# Designing a nanobody against a Pseudomonas lysozyme inhibitor domain

The target is a C-type lysozyme inhibitor domain-containing protein from Pseudomonas.

Target sequence: MKGLLALVALAALGGCSSMSSPQQNDPWNRWVCDSNAEVHWRYIDSAQKEVDVRLNQSDQVFRLKAEPGAASGTLYSNNVLAFVNKGSEGLIYWDATNDLIGRGCKAR

Starting nanobody, numbered sequentially along the chain: QVKLQESGGGLVQPGESLTLSCAVSVRIFSFERLGWYRQAPGKQREMVASIRRSGRLVYLDSVKGRFTVSRDNTKNTVKLQMNSLKPEDTAIYYCNARLLGDGDLYTYWGQGTQVTVSS

Every structure and binding effect described here is inferred by computation, not observed in an experiment.

1. Is it true that Arg52 to Pro, Arg53 to Gly and Leu105 to Pro would leave binding unaffected? Prediction: No, binding drops sharply from the starting design, our first reference. In that design, Arg52 forms salt bridges with target Glu67 and Asp95, Arg53 hydrogen-bonds to the backbone of target Gly69, and Leu105 rests against target Leu91 and Tyr93. The mutant has no reliable docked structure, plausibly because it sheds two positive charges while proline and glycine reshape its loops.

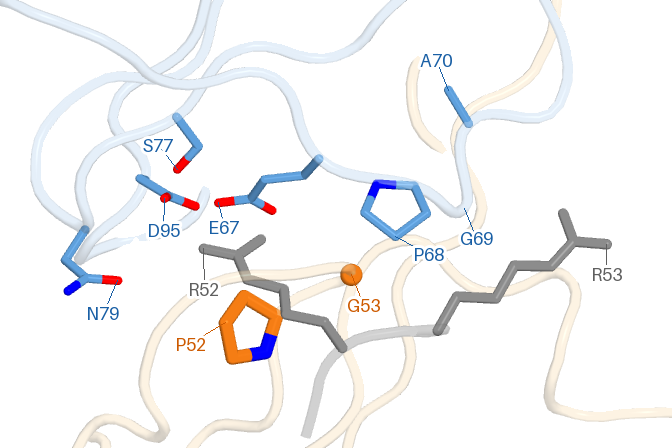
Arg52 to Pro and Arg53 to Gly near target Glu67, Gly69 and Asp95, with old side chains gray, new ones orange and target residues blue. Here and below, any dashes link polar atoms that lie close in one sampled model; the description keeps to bonds found in a majority of the models.

2. Does a mutant with Arg33 to Leu, Arg52 to Tyr and Asp104 to Arg retain less affinity than the reference? Prediction: Yes, it retains less. Both original arginines pair with target Asp95, and Asp104 pairs with target Arg103. The mutant's placement is uncertain, but removing two cations and setting a third against an arginine probably spoils the charge match.

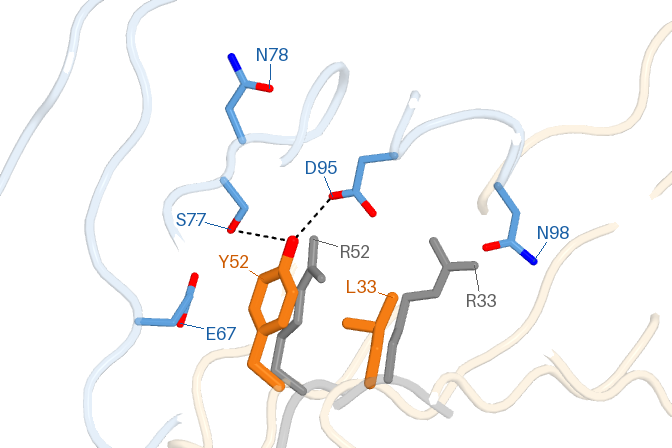
Arg52 to Tyr and Arg33 to Leu beside target Glu67, Asp95 and Asn98.

3. Is combining Arg52 to His, Leu100 to Met and Asp104 to Ala a neutral change? Prediction: No, it is very detrimental, and no dependable complex emerges. Mostly uncharged histidine and neutral alanine are unlikely to replace the salt bridges at binder positions 52 and 104. Methionine also alters the residue touching target Val84, so the blame cannot be divided.

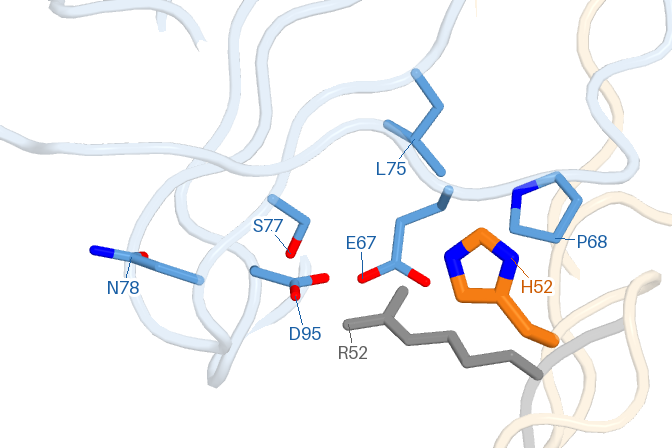
Arg52 to His beside target Glu67 and Asp95.

4. What happens when the binder carries Asn96 to Lys, Leu100 to Ile and Leu105 to Asp? Prediction: Binding probably deteriorates badly. In the reference's CDR3 loop, Asn96 grazes target Asn98, while the leucines cover target Val84, Leu91 and Tyr93. Aspartate may be costly on that greasy surface, though the mutant's position is too uncertain to tell.

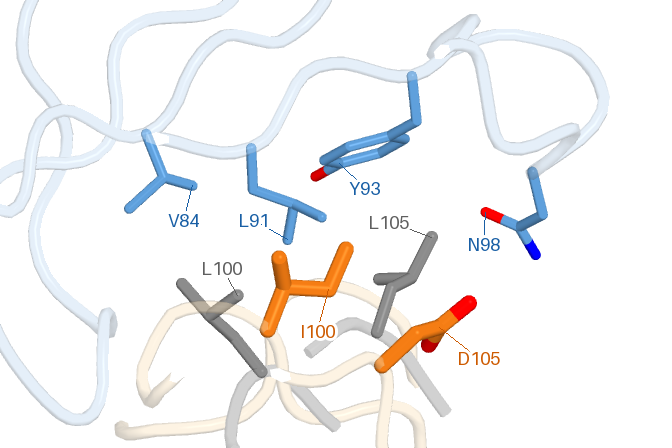
Leu100 to Ile and Leu105 to Asp near target Val84, Leu91 and Tyr93.

5. Would ordering Asn96 to Lys, Arg98 to Asn and Leu105 to Phe give me a better binder? Prediction: No, a much worse one, with no convincing fit to the target. Binder Arg98 normally lies against target Tyr93 and pairs with target Asp95. Losing it could matter, as could the bulk of phenylalanine or of Lys96, which also features in the previous mutant.

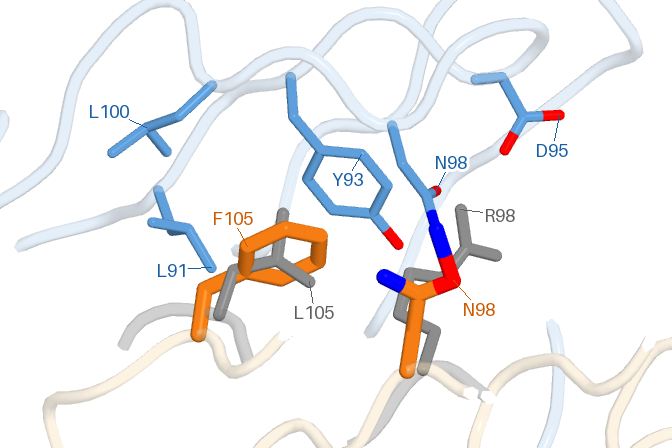
Leu105 to Phe and Arg98 to Asn near target Leu91, Tyr93 and Asp95.

6. Can a mutant with Ser54 to Gly, Arg98 to Asn and Leu105 to Gln out-bind the reference? Prediction: Yes, it can, and it becomes the new reference. Binder Asn98 hydrogen-bonds to target Asn98, so the old arginine is evidently dispensable. Gly54 lets go of target Pro68, and Gln105 leaves target Leu91 and Tyr93 to brush target Arg103. Meanwhile, binder Arg33 gains a salt bridge to target Glu67, Asp104 loses its own, and framework Tyr37 settles against target Thr97 and Asn98. The benefit may come from this wider rearrangement.

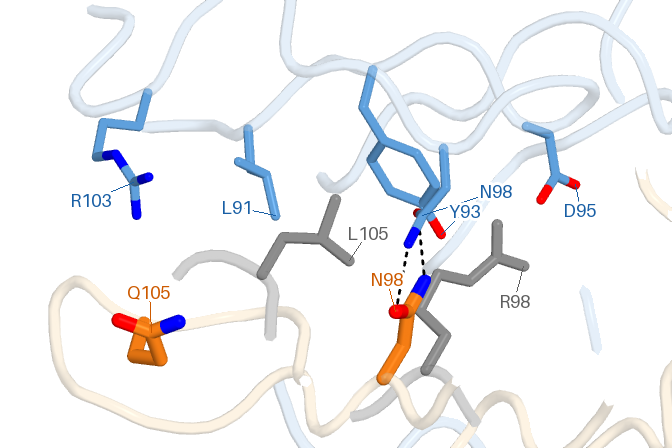
Arg98 to Asn and Leu105 to Gln among target Tyr93, Asp95, Asn98 and Arg103.

7. Is it true that Arg33 to Tyr would leave binding unaffected? Prediction: No, binding falls steeply, and the mutant cannot be placed with confidence. Arg33, in CDR1, bridges target Glu67 and Asp95. Tyrosine can hydrogen-bond but cannot offset their charge, which suggests this position needs a cation.

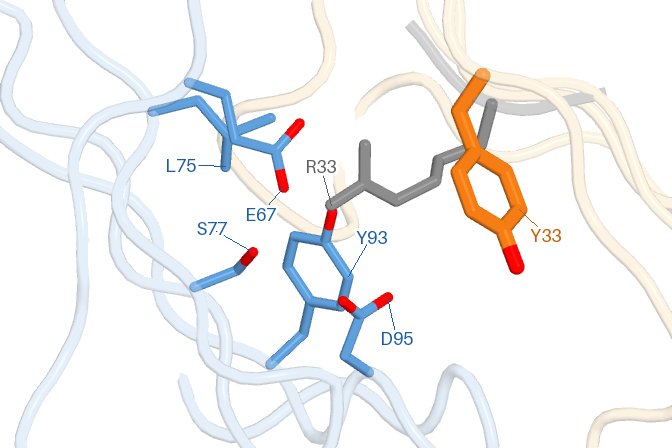
Arg33 to Tyr, overlaid on the reference pose, near target Glu67 and Asp95.

8. Does the Gly54 to Ser mutant retain less affinity than the reference? Prediction: No, it retains about the same, and Gly54 stays. Glycine makes no lasting contact, and the restored serine only skims target Pro68. This suggests the gain in mutant 6 comes from its CDR3 substitutions.

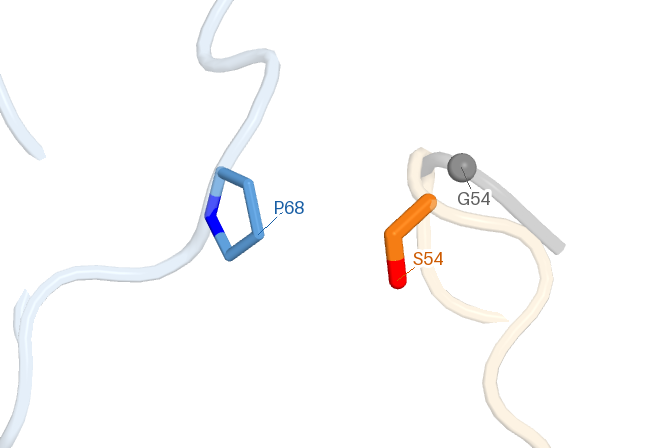
Gly54 to Ser beside target Pro68.

9. Is combining Glu32 to Val, Arg33 to Asp and Arg52 to Thr neutral for binding? Prediction: No, it is severely detrimental, leaving no trustworthy pose. In the reference, Glu32 hydrogen-bonds to the backbone of target Ala71, and both arginines pair with target Asp95. Valine cannot make that hydrogen bond, threonine has no charge, and aspartate would be expected to repel the target's acids.

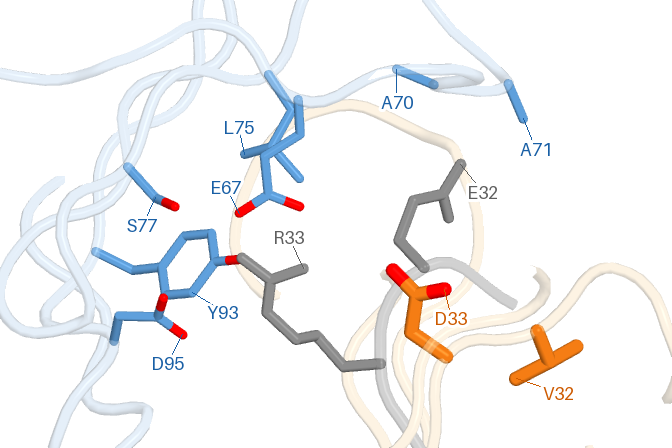
Arg33 to Asp and Glu32 to Val, overlaid on the reference pose, near target Glu67, Ala71 and Asp95.

10. What happens with Val58 to Gly, Leu100 to Phe and Tyr106 to Lys? Prediction: Binding probably deteriorates a great deal. Position 58 still grazes target Asn79, and Phe100 adds target Leu91 and Tyr93 to the leucine's partners, Leu75 and Val84. However, Lys106 abandons the tyrosine's seat on target Leu91, Tyr93 and Leu100, and binder Arg33 loses target Glu67. The extra contact at position 100 apparently cannot compensate.

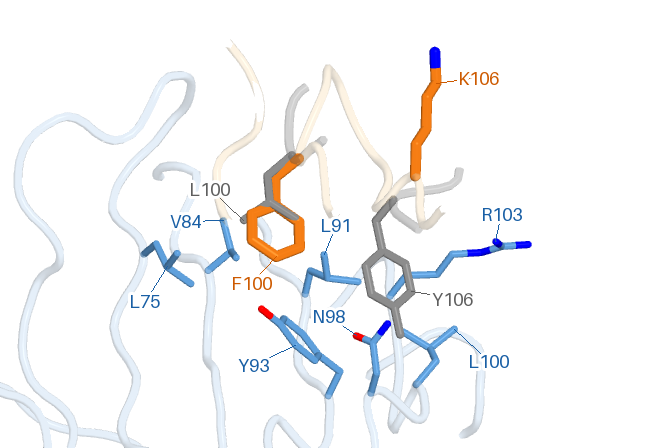
Leu100 to Phe and Tyr106 to Lys near target Leu75, Val84, Leu91 and Tyr93.

11. Would ordering Leu100 to Ala give me a better binder? Prediction: No, a roughly equivalent one, so the leucine stays. It sits against target Leu75 and Val84, whereas alanine makes only glancing contact with target Ala71, Ser72, Val84 and Lys86. The leucine's packing seems to contribute little.

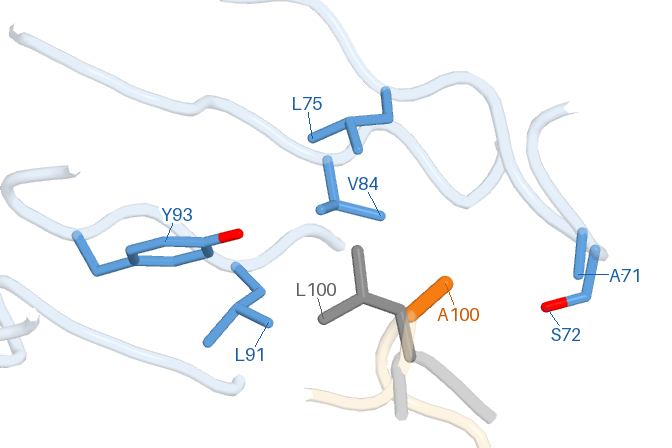
Leu100 to Ala near target Ala71, Leu75 and Val84.

12. Can the Arg53 to Phe mutant out-bind the reference? Prediction: No, it falls far short, and its docking is unresolved. Arg53, in CDR2, lies along the target's Gly69, Ala70 and Ala71 and hydrogen-bonds to the Gly69 backbone. A rigid ring without a hydrogen-bond donor probably suits this loop poorly.

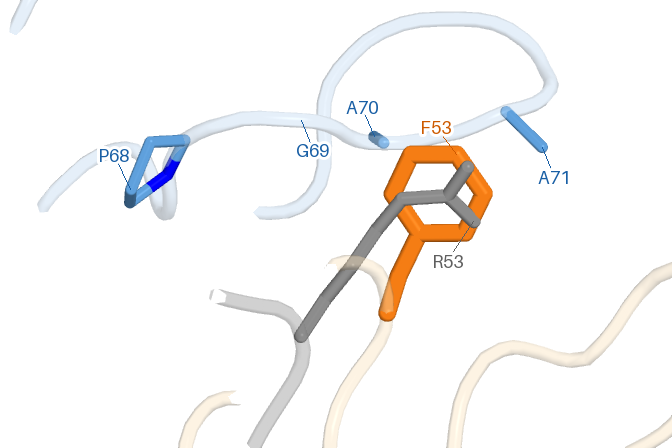
Arg53 to Phe beside target Gly69, Ala70 and Ala71.

13. Is it true that Glu32 to Val alone would leave binding unaffected? Prediction: No, binding drops heavily. Glutamate reaches the backbone of target Ala71 and leans on target Leu75, while short, nonpolar valine keeps no stable contact. Binder Arg52 also swaps its salt bridge from target Asp95 to Glu67, hinting that Glu32 helps position the interface.

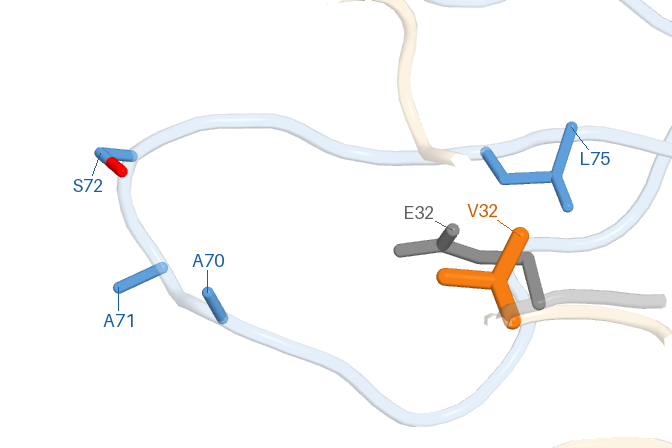
Glu32 to Val near target Ala71 and Leu75.

14. Does the Gln105 to Val mutant retain less affinity than the reference? Prediction: No, it holds more, and takes over as the reference. Glutamine merely brushes target Arg103, whereas valine nestles against target Leu91 and Tyr93. Binder Asp104 regains its salt bridge to target Arg103, although Tyr106 loses target Leu91 and two backbone hydrogen bonds go. A compact hydrophobic side chain seems to fit this patch well.

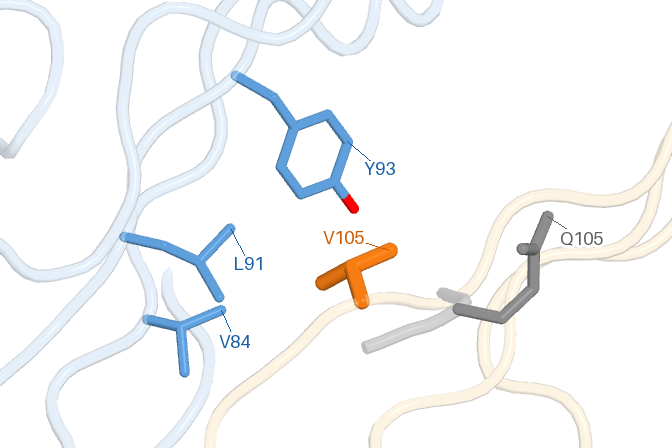
Gln105 to Val near target Val84, Leu91 and Tyr93, with the old binder overlaid on the new pose.

15. Is combining Arg33 to Lys, Asn98 to Val and Thr107 to Ala a neutral change? Prediction: No, it is beneficial, and all three carry forward. Lys33 gives up target Glu67 but keeps the salt bridge to target Asp95, adding hydrogen bonds to that residue's backbone and to target Asn98. Binder Val98 trades a hydrogen bond with target Asn98 for packing, and Ala107 fits against it more closely than threonine does. Binder Arg52 gains contacts with target Glu67 and Ser77. A snugger fit is plausible, but no single substitution can take the credit.

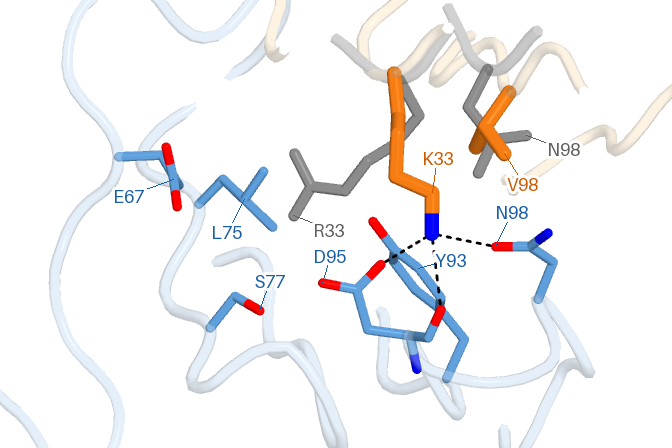
Arg33 to Lys and Asn98 to Val near target Glu67, Asp95 and Asn98.

16. What happens with Val98 to Gly, Leu100 to Ile and Asp104 to Leu? Prediction: Binding probably deteriorates sharply. Gly98 no longer reaches target Asn98, and Ile100 keeps target Tyr93 but loses Leu75. Leu104 still touches target Arg103 but cannot form a salt bridge. Since position 100 tolerates alanine in mutant 11, the other two substitutions are the likelier causes.

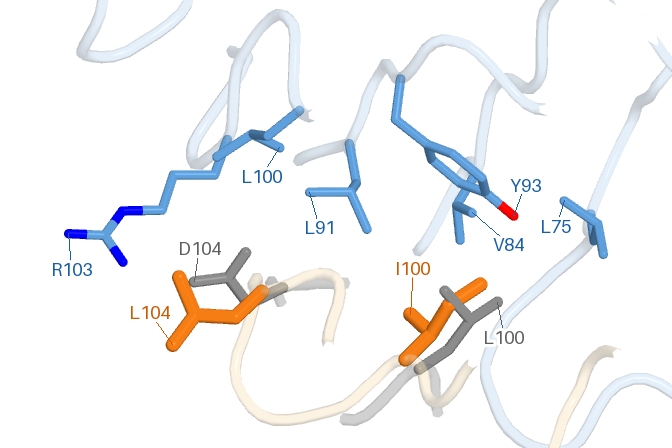
Leu100 to Ile and Asp104 to Leu near target Leu75, Tyr93 and Arg103.

The best design is mutant 15, which has a confidently modelled interface and is predicted to bind far better than the start. It carries Arg33 to Lys, Ser54 to Gly, Arg98 to Val, Leu105 to Val and Thr107 to Ala.

Final sequence: QVKLQESGGGLVQPGESLTLSCAVSVRIFSFEKLGWYRQAPGKQREMVASIRRGGRLVYLDSVKGRFTVSRDNTKNTVKLQMNSLKPEDTAIYYCNAVLLGDGDVYAYWGQGTQVTVSS

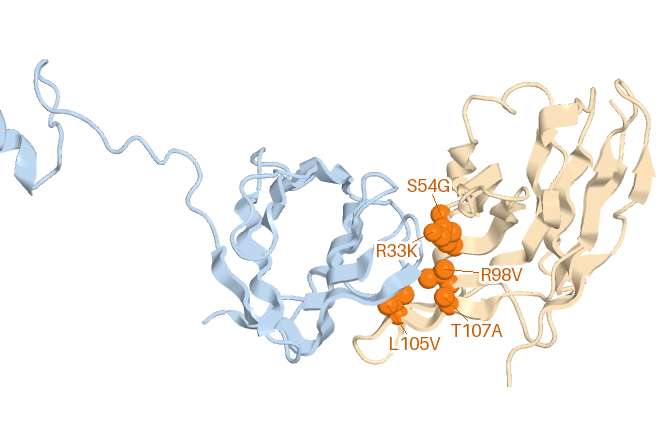
The final complex, with the target pale blue, the binder pale orange and side chains that differ from the start as orange spheres.

So what does this target want? The predictions favor positive charge facing its Glu67 and Asp95, supplied by lysine or arginine at binder position 33 and arginines at 52 and 56. They also favor long polar side chains along the target's Gly69 to Ala71 loop, namely binder Glu32 and Arg53. The evidence is clearest for positions 32, 33 and 53, where a single substitution causes a large predicted loss.

In CDR3, the predictions favor compact hydrophobic residues: Val105 on the target patch around Tyr93, and Val98 with Ala107 against target Asn98. Binder Asp104 opposite target Arg103 and Tyr106 near the hydrophobic patch look worth keeping, though neither is changed alone. Position 54 accepts glycine or serine, and position 100 leucine or alanine. The predictions argue against valine at 32, aromatic rings at 33 or 53, and combinations that strip positive charge from the target's acidic patch.